Q: The target is Immunity protein 50 from Bacillales: MFVMNLEDVNLEMDKINAYLRRCLWMDFEFCMMSAGQIVLSGSIDQSNEYAIDIVFDQPYFVSTLFLWHTDTSKVFIELASEDEEIEFNKKYRTEIGNYIFKINVEYFDRPPIFIAAKKISCIILDENPFREQ

The starting binder is a nanobody: EVQLVESGGGVVQPGRSLRLSCAASGFTFSKYFMHWVRQAPGKGLEWIGWIDDDDDAKYNPSLKSLVTISRDDSTNTLYLQMNSLRAEDTAIYYCARLRFGDFNNPSNYWGKGTLVTVSS

Here is the predicted structure of the unmutated complex.
Amino acid sequence: MFVMNLEDVNLEMDKINAYLRRCLWMDFEFCMMSAGQIVLSGSIDQSNEYAIDIVFDQPYFVSTLFLWHTDTSKVFIELASEDEEIEFNKKYRTEIGNYIFKINVEYFDRPPIFIAAKKISCIILDENPFREQ
Amino acid sequence: EVQLVESGGGVVQPGRSLRLSCAASGFTFSKYFMHWVRQAPGKGLEWIGWIDDDDDAKYNPSLKSLVTISRDDSTNTLYLQMNSLRAEDTAIYYCARLRFGDFNNPSNYWGKGTLVTVSS
Repeated sequence: MFVMNLEDVNLEMDKINAYLRRCLWMDFEFCMMSAGQIVLSGSIDQSNEYAIDIVFDQPYFVSTLFLWHTDTSKVFIELASEDEEIEFNKKYRTEIGNYIFKINVEYFDRPPIFIAAKKISCIILDENPFREQ
Repeated sequence: EVQLVESGGGVVQPGRSLRLSCAASGFTFSKYFMHWVRQAPGKGLEWIGWIDDDDDAKYNPSLKSLVTISRDDSTNTLYLQMNSLRAEDTAIYYCARLRFGDFNNPSNYWGKGTLVTVSS
């Protein structure tokens, strides 16, 4: 199978979006990249342990900041629209079988983060990050 | 309503060439990337290639020397030219409009397919 099942992709994105909607804020950083994996990690500040990891397997393309603040009142992650997919595939010659994830960033005059990858998973490390000081 | 109707299949001798057509309706054909996919008897779906909205095509590396995909946006028609046909090219050939190249995406549209049988 070239790609993760869409239903499972949507389930993982729903977990991420639901978790972040419960948060007052979340700071994300580009935590790790290897040939087979990208990890984005979120915390409530840089001195705290990570509360959530978002893992992309078999990445093809990434455009990202190393650190950003997330507007948790809006959808954090969604799949590219069909028009966005067409433009992305044409521009970057995307290999078949990659989902194109669009990540919202707070900076309103900057383009969103795009990640093309075959799989996504959400690892919630702390269910209640705001409960402790 | 999106419709895709393949035609041009049939029985052909090994070594011959065949051109398949796919008539598209119910959407703005010229805006969309279009795919050819085939399924041999008892096998899974095999992606043949795609063509973008500017007539640039990409192919399955194992097939790229044997096939050519083209489109005519004035007649809303997608084409698959196959050369030097072999018995293993016997399959049902589908045209499709796919999201992310995911054969199982519920937003995909598939034709009903056209059977090509390569037999001496």

Where do they meet?

A: The site centers on a helical stretch of the target carrying E82, D83, E85, I86, N89 and K90, and the following loop, from R93 to N98. Strand residues L79, Y99 and I100 also contribute, as do V3 and L6 near the N-terminus. Both chains are numbered sequentially, so nanobody positions follow no antibody scheme. None of these binders has been made or assayed; all structures and binding effects are predictions.

Q: How does K58L+F103L compare with the starting binder?

A: It ranks better and becomes the baseline, the design that subsequent changes build on and are judged against. In CDR2, K58 hydrogen-bonds to the backbone of target R93, whereas leucine only grazes R93 and T94. Position 103, in CDR3, has no lasting target contact with either side chain. The contacts do not explain the gain, and neither change can be credited alone.

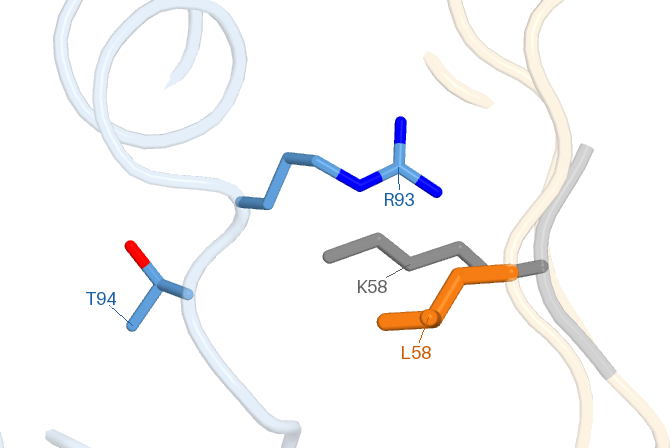
K58L beside target R93 and T94, with the old side chain gray, the new one orange and target residues blue. Dashes in these pictures mark polar contacts in a single prediction; the text counts only contacts that most of the models share.

Q: What does N104S do?

A: The calculation disfavors it, so N104 stays. Neither asparagine nor serine at this CDR3 position keeps in contact with the target, leaving the cause unclear.

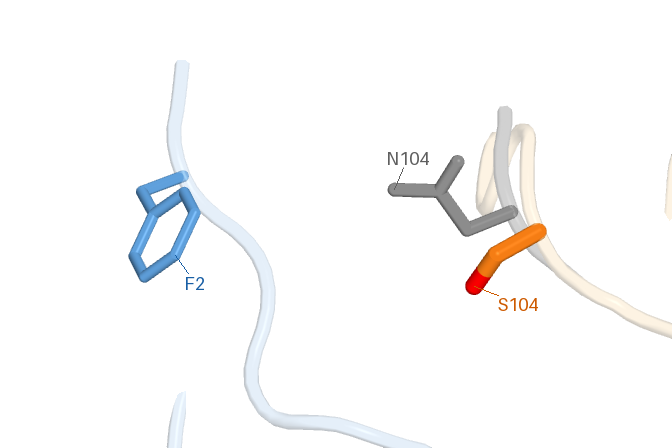
N104S, shown with target F2.

Q: And G101Q, in the same loop?

A: It ranks about level with the baseline and is not kept. Glycine only brushes target E85, I96 and G97, while glutamine rests against N89, T94 and I96. A backbone hydrogen bond to target G97 appears at binder position 101 but disappears from F100. That bond is merely relocated, and the added packing brings no clear benefit.

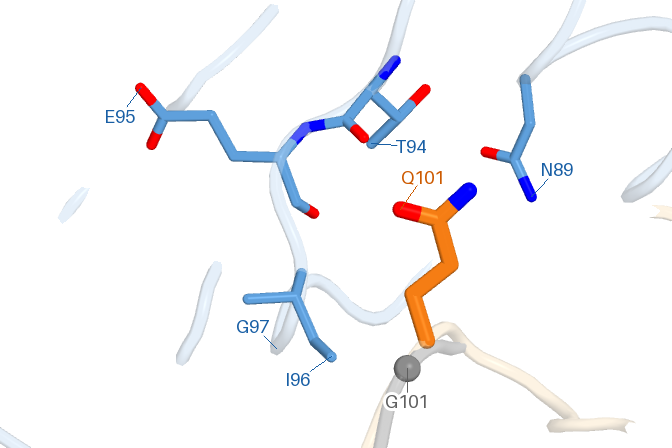
G101Q with target N89, T94, I96 and G97.

Q: What about W50S+F100Y?

A: This candidate is a far poorer predicted binder. In the baseline, W50 of CDR2 lies against target R93. F100 of CDR3 nestles among target L79, E85, Y99 and I100, its backbone hydrogen-bonding to E85 and G97. With one large ring removed and a hydroxyl added to the other, the binder cannot be placed reliably. Either change could be responsible.

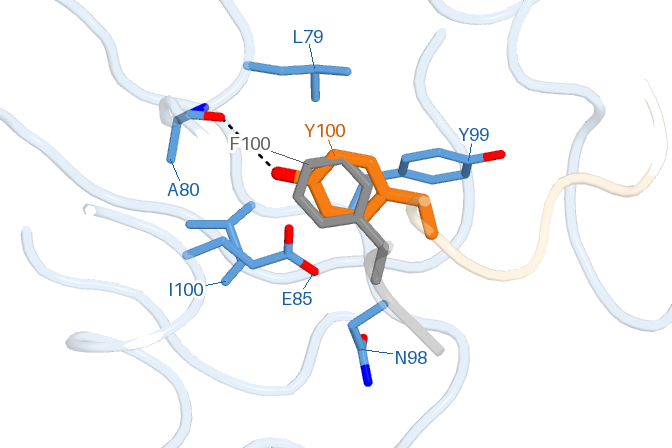
The F100Y change with target L79, E85, Y99 and I100.

Q: How does K31H+G101I fare?

A: It ranks far worse. In CDR1, K31 forms a salt bridge with target D83, while the mostly neutral histidine only skims D83 and I86. Isoleucine at 101 packs against target Y99, replacing glycine's light contacts. Elsewhere, binder W47 and L58 reach target E95 and W50 hydrogen-bonds to the T94 backbone, but binder P106 leaves target L6. The lost charge pair or a branched residue constraining CDR3 may outweigh the new contacts.

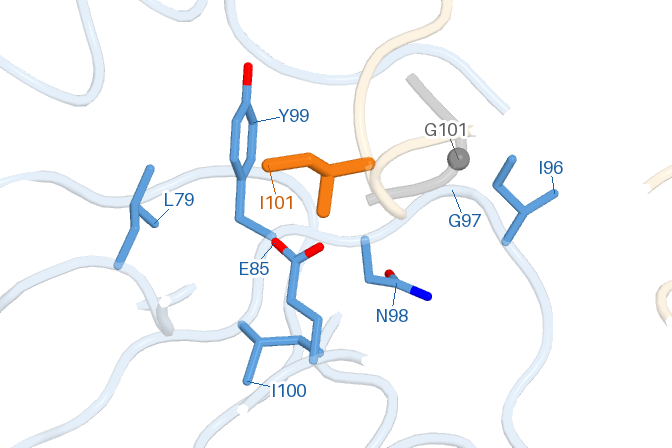
The G101I change with target E85, I96, G97 and Y99.

Q: What happens with W50L?

A: The calculation strongly disfavors it. Tryptophan's packing against target R93 gives way to a complex with no dependable arrangement. A broad aromatic face suits arginine's flat, charged end, and neither leucine nor the earlier serine offers one, so the ring probably matters.

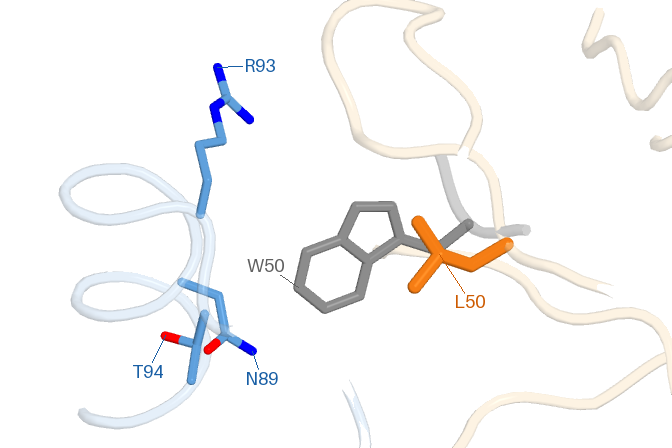
W50L with target N89, R93 and T94.

Q: And D102W?

A: It is predicted to destabilize the complex greatly. This CDR3 aspartate touches target V3 and hydrogen-bonds to Y99; with tryptophan, the binding geometry is uncertain. The bulky ring may not fit this part of the site.

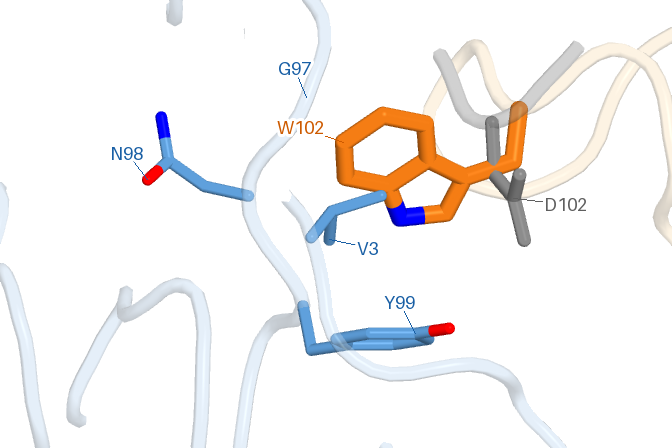
D102W with target V3, G97, N98 and Y99.

Q: What is the effect of K31V?

A: The candidate ranks worse. Valine gives up the salt bridge to target D83 and hardly reaches I86. Binder D54 also loses its salt bridge to target K90, although binder R99 gains packing against E85. Together with the histidine candidate, this suggests that a positive charge at 31 is useful.

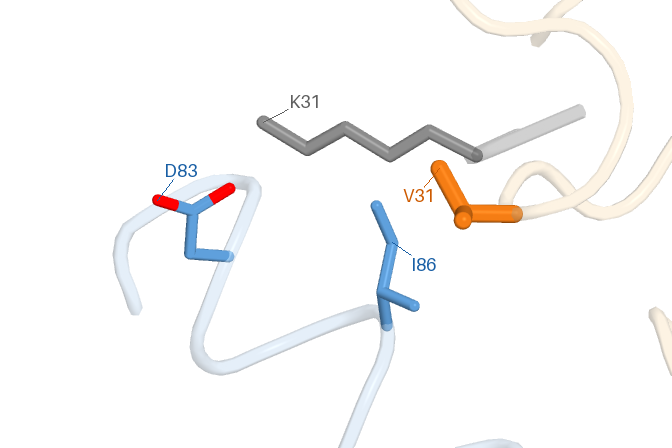
K31V with target D83 and I86.

Q: How about F33Y+F100Y?

A: That pair is heavily disfavored by the calculation. F33, in CDR1, sits against I86, N89 and K90 on the target helix, while F100 occupies the patch around target L79 and Y99. Adding a hydroxyl to each ring leaves no trustworthy model of the complex, and their effects cannot be separated here.

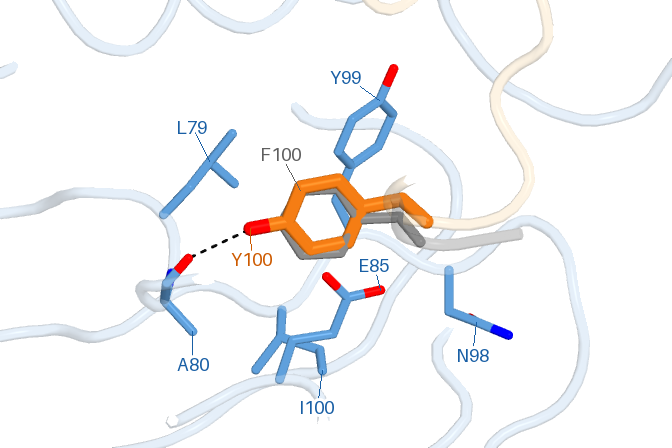
The F100Y change with target L79, A80, E85 and Y99.

Q: What does F100Q do?

A: It is predicted to stabilize the complex and joins the baseline. Glutamine retains phenylalanine's packing against target L79, E85 and Y99 and the backbone bond to E85. Its amide adds hydrogen bonds to E85 and to the backbones of target A80 and I100. The likely advantage is satisfying polar groups that a phenyl ring can only cover.

Nearby, the backbone bond to target G97 passes to binder G101, and binder W50 bonds to the target T94 backbone. Binder R99 trades its bond to target A80 for packing against E85.

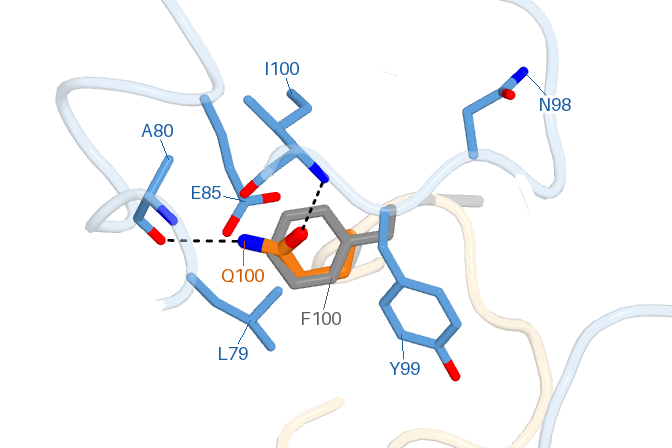
F100Q with target L79, A80, E85, Y99 and I100.

Q: Where does F33Y+D54W rank?

A: Far worse than the baseline. Tyrosine at 33 touches target N89 and bonds to its backbone, but lacks phenylalanine's packing against I86 and K90. In CDR2, D54's salt bridge with target K90 is replaced by tryptophan lying against R93. The binder shifts, making new contacts with target M1, E95 and I96, while its K31, Y32 and W50 lose target D83, E82 and R93, respectively. Either change could drive that rearrangement.

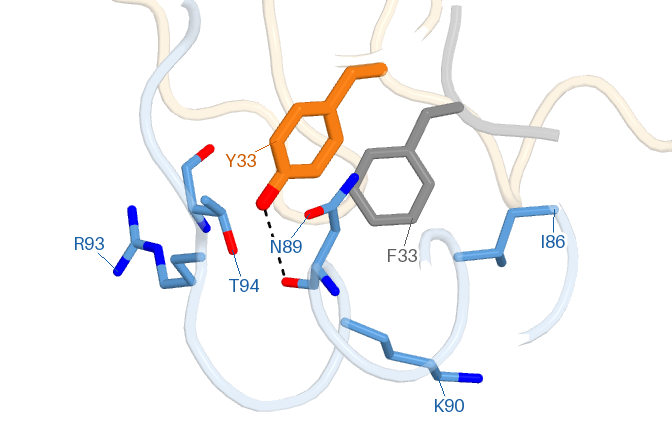
The F33Y change with target I86, N89, K90 and R93.

Q: What about L58I?

A: It gives a poorer predicted binder. Both isomers pack against target R93, but with isoleucine, hydrogen bonds from binder A57 to R93 and from W50 to target T94 disappear. Binder Q100 moves from target L79 toward N89, and R99 regains its bond to target A80. Branching closer to the backbone may disturb how CDR2 meets the target loop.

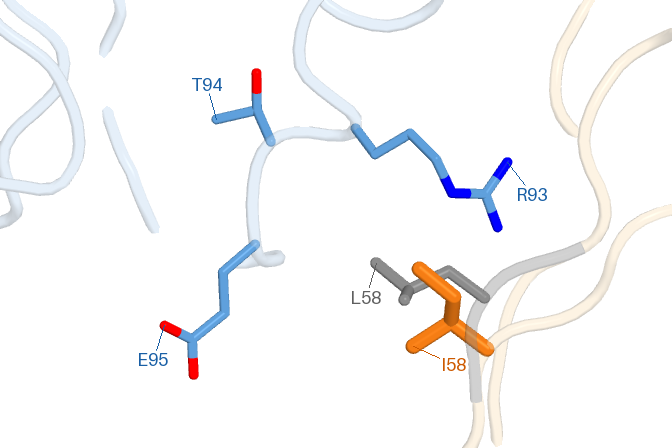
L58I with target R93, T94 and E95.

Q: And R99Y in the binder's CDR3?

A: It ranks much worse. Arginine lies along target E82 and E85 and forms a salt bridge with E85, whereas the tyrosine candidate has no well-defined placement. This acidic patch appears to need a positive partner.

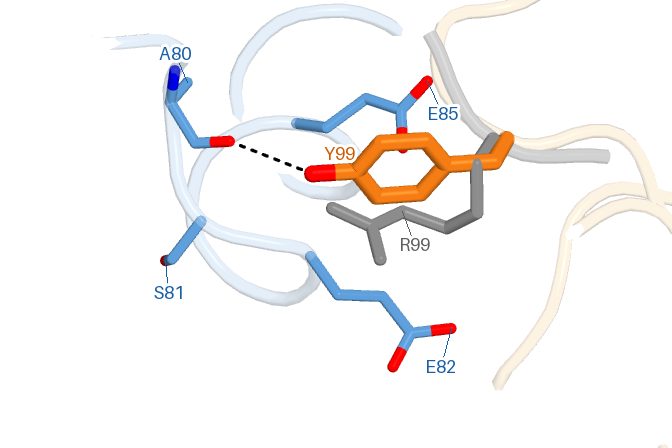
R99Y with target A80, S81, E82 and E85.

Q: How does its neighbor respond to L98D?

A: The change is predicted to destabilize the complex severely. Leucine makes only glancing contact with target E85 and I96, yet with aspartate no reliable binding mode emerges. Leucine may support the shape of CDR3, or the new negative charge may be repelled by E85.

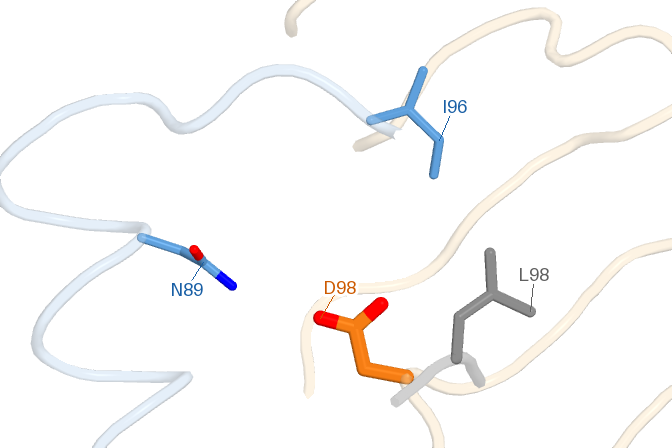
L98D laid onto the baseline's pose, with target N89 and I96.

Q: What does F33Y do by itself?

A: It makes a much poorer predicted binder. Tyrosine still packs against target N89 and K90 and adds a hydrogen bond to the K90 backbone, but loses I86. Binder Q100 gives up target L79 and A80 for N89, and W50 loses its bond to target T94. New links from binder D52 to target R93 and from R99 to A80 apparently do not compensate. The hydroxyl seems to upset the fit against the helix, which could also account for both earlier pairs containing F33Y.

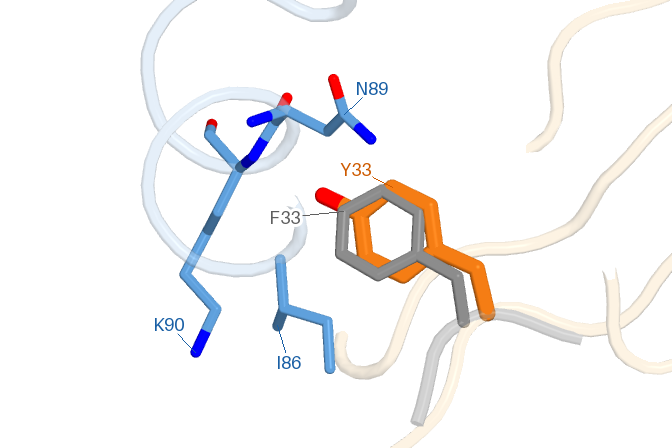
F33Y with target I86, N89 and K90.

Q: What happens with D102G?

A: The calculation favors it, and it enters the baseline. Aspartate's packing and hydrogen bond with target Y99 disappear, and glycine only grazes I96 and G97. Binder G101 switches its backbone bond from target G97 to N98, while W50 loses its bond to target T94. Glycine's small size and flexibility may let CDR3 settle more comfortably, which would also fit the result with tryptophan here.

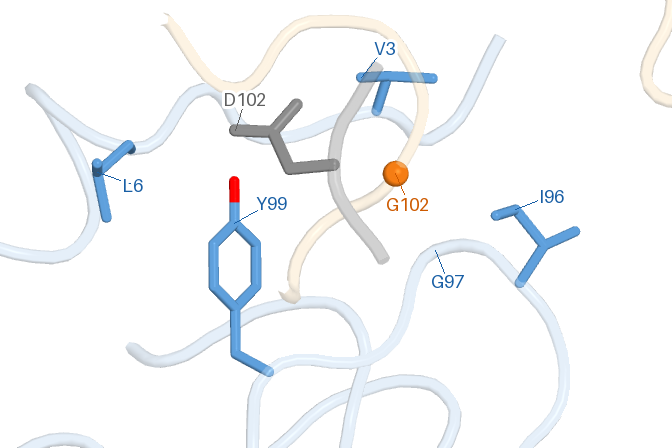
D102G with target V3, I96, G97 and Y99.

Q: And Q100N?

A: The ranking is essentially unchanged, so glutamine stays. The shorter asparagine keeps the backbone bond to target E85 and packs against E85 and I100, but hydrogen-bonds to N89 and the N98 backbone instead of A80 and I100. Binder G102 gains a backbone bond to target Y99, while R99 and P106 lose their packing against target E85 and L6, respectively. Either amide seems able to find partners here.

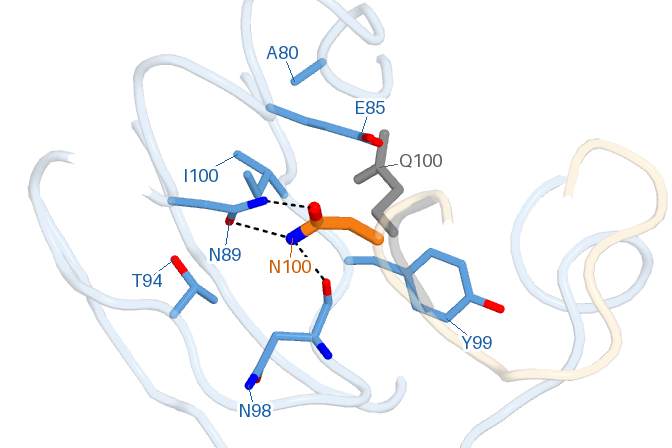
Q100N with target A80, E85, N89, N98 and I100.

Q: Which design is best overall?

A: The one carrying K58L+F100Q+D102G+F103L, which ranks far better than the start and has a confidently predicted interface: EVQLVESGGGVVQPGRSLRLSCAASGFTFSKYFMHWVRQAPGKGLEWIGWIDDDDDALYNPSLKSLVTISRDDSTNTLYLQMNSLRAEDTAIYYCARLRQGGLNNPSNYWGKGTLVTVSS

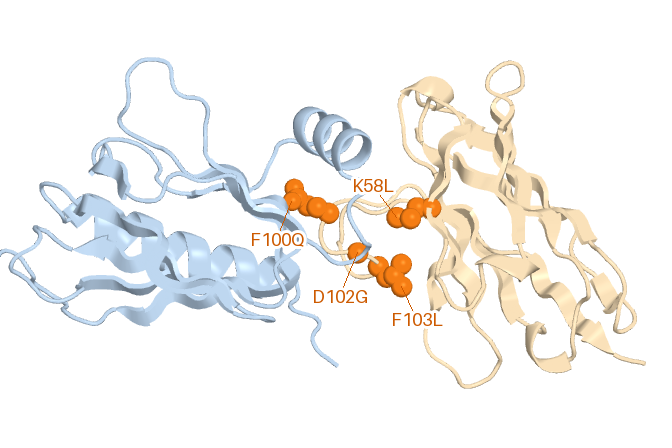
The final complex, with the target pale blue, the binder pale orange and side chains that differ from the start as orange spheres.

Q: What does this target want from a binder?

A: The predictions favor complementary charges. Binder K31, R97 and R99 meet target D83, E82 and E85, respectively, while binder D52, D53 and D54 pair with target K90, and D56 with R93. For packing, they favor phenylalanine at 33 against the helix, and tryptophan at 50 and leucine at 58 against target R93. Binder Y32, W47 and P106 also contribute contacts, though no candidate varies them.

In CDR3, the preference is for an amide at 100 that can reach the target backbone, and glycine at 102. Position 101 accepts glycine or glutamine.

The predictions argue against removing the positive charge at 31 or 99, adding a hydroxyl at 33, shrinking W50, or placing isoleucine at 58, aspartate at 98 or a bulky ring at 102. Extra contacts at one position are a poor guide unless the rest of the modelled interface holds.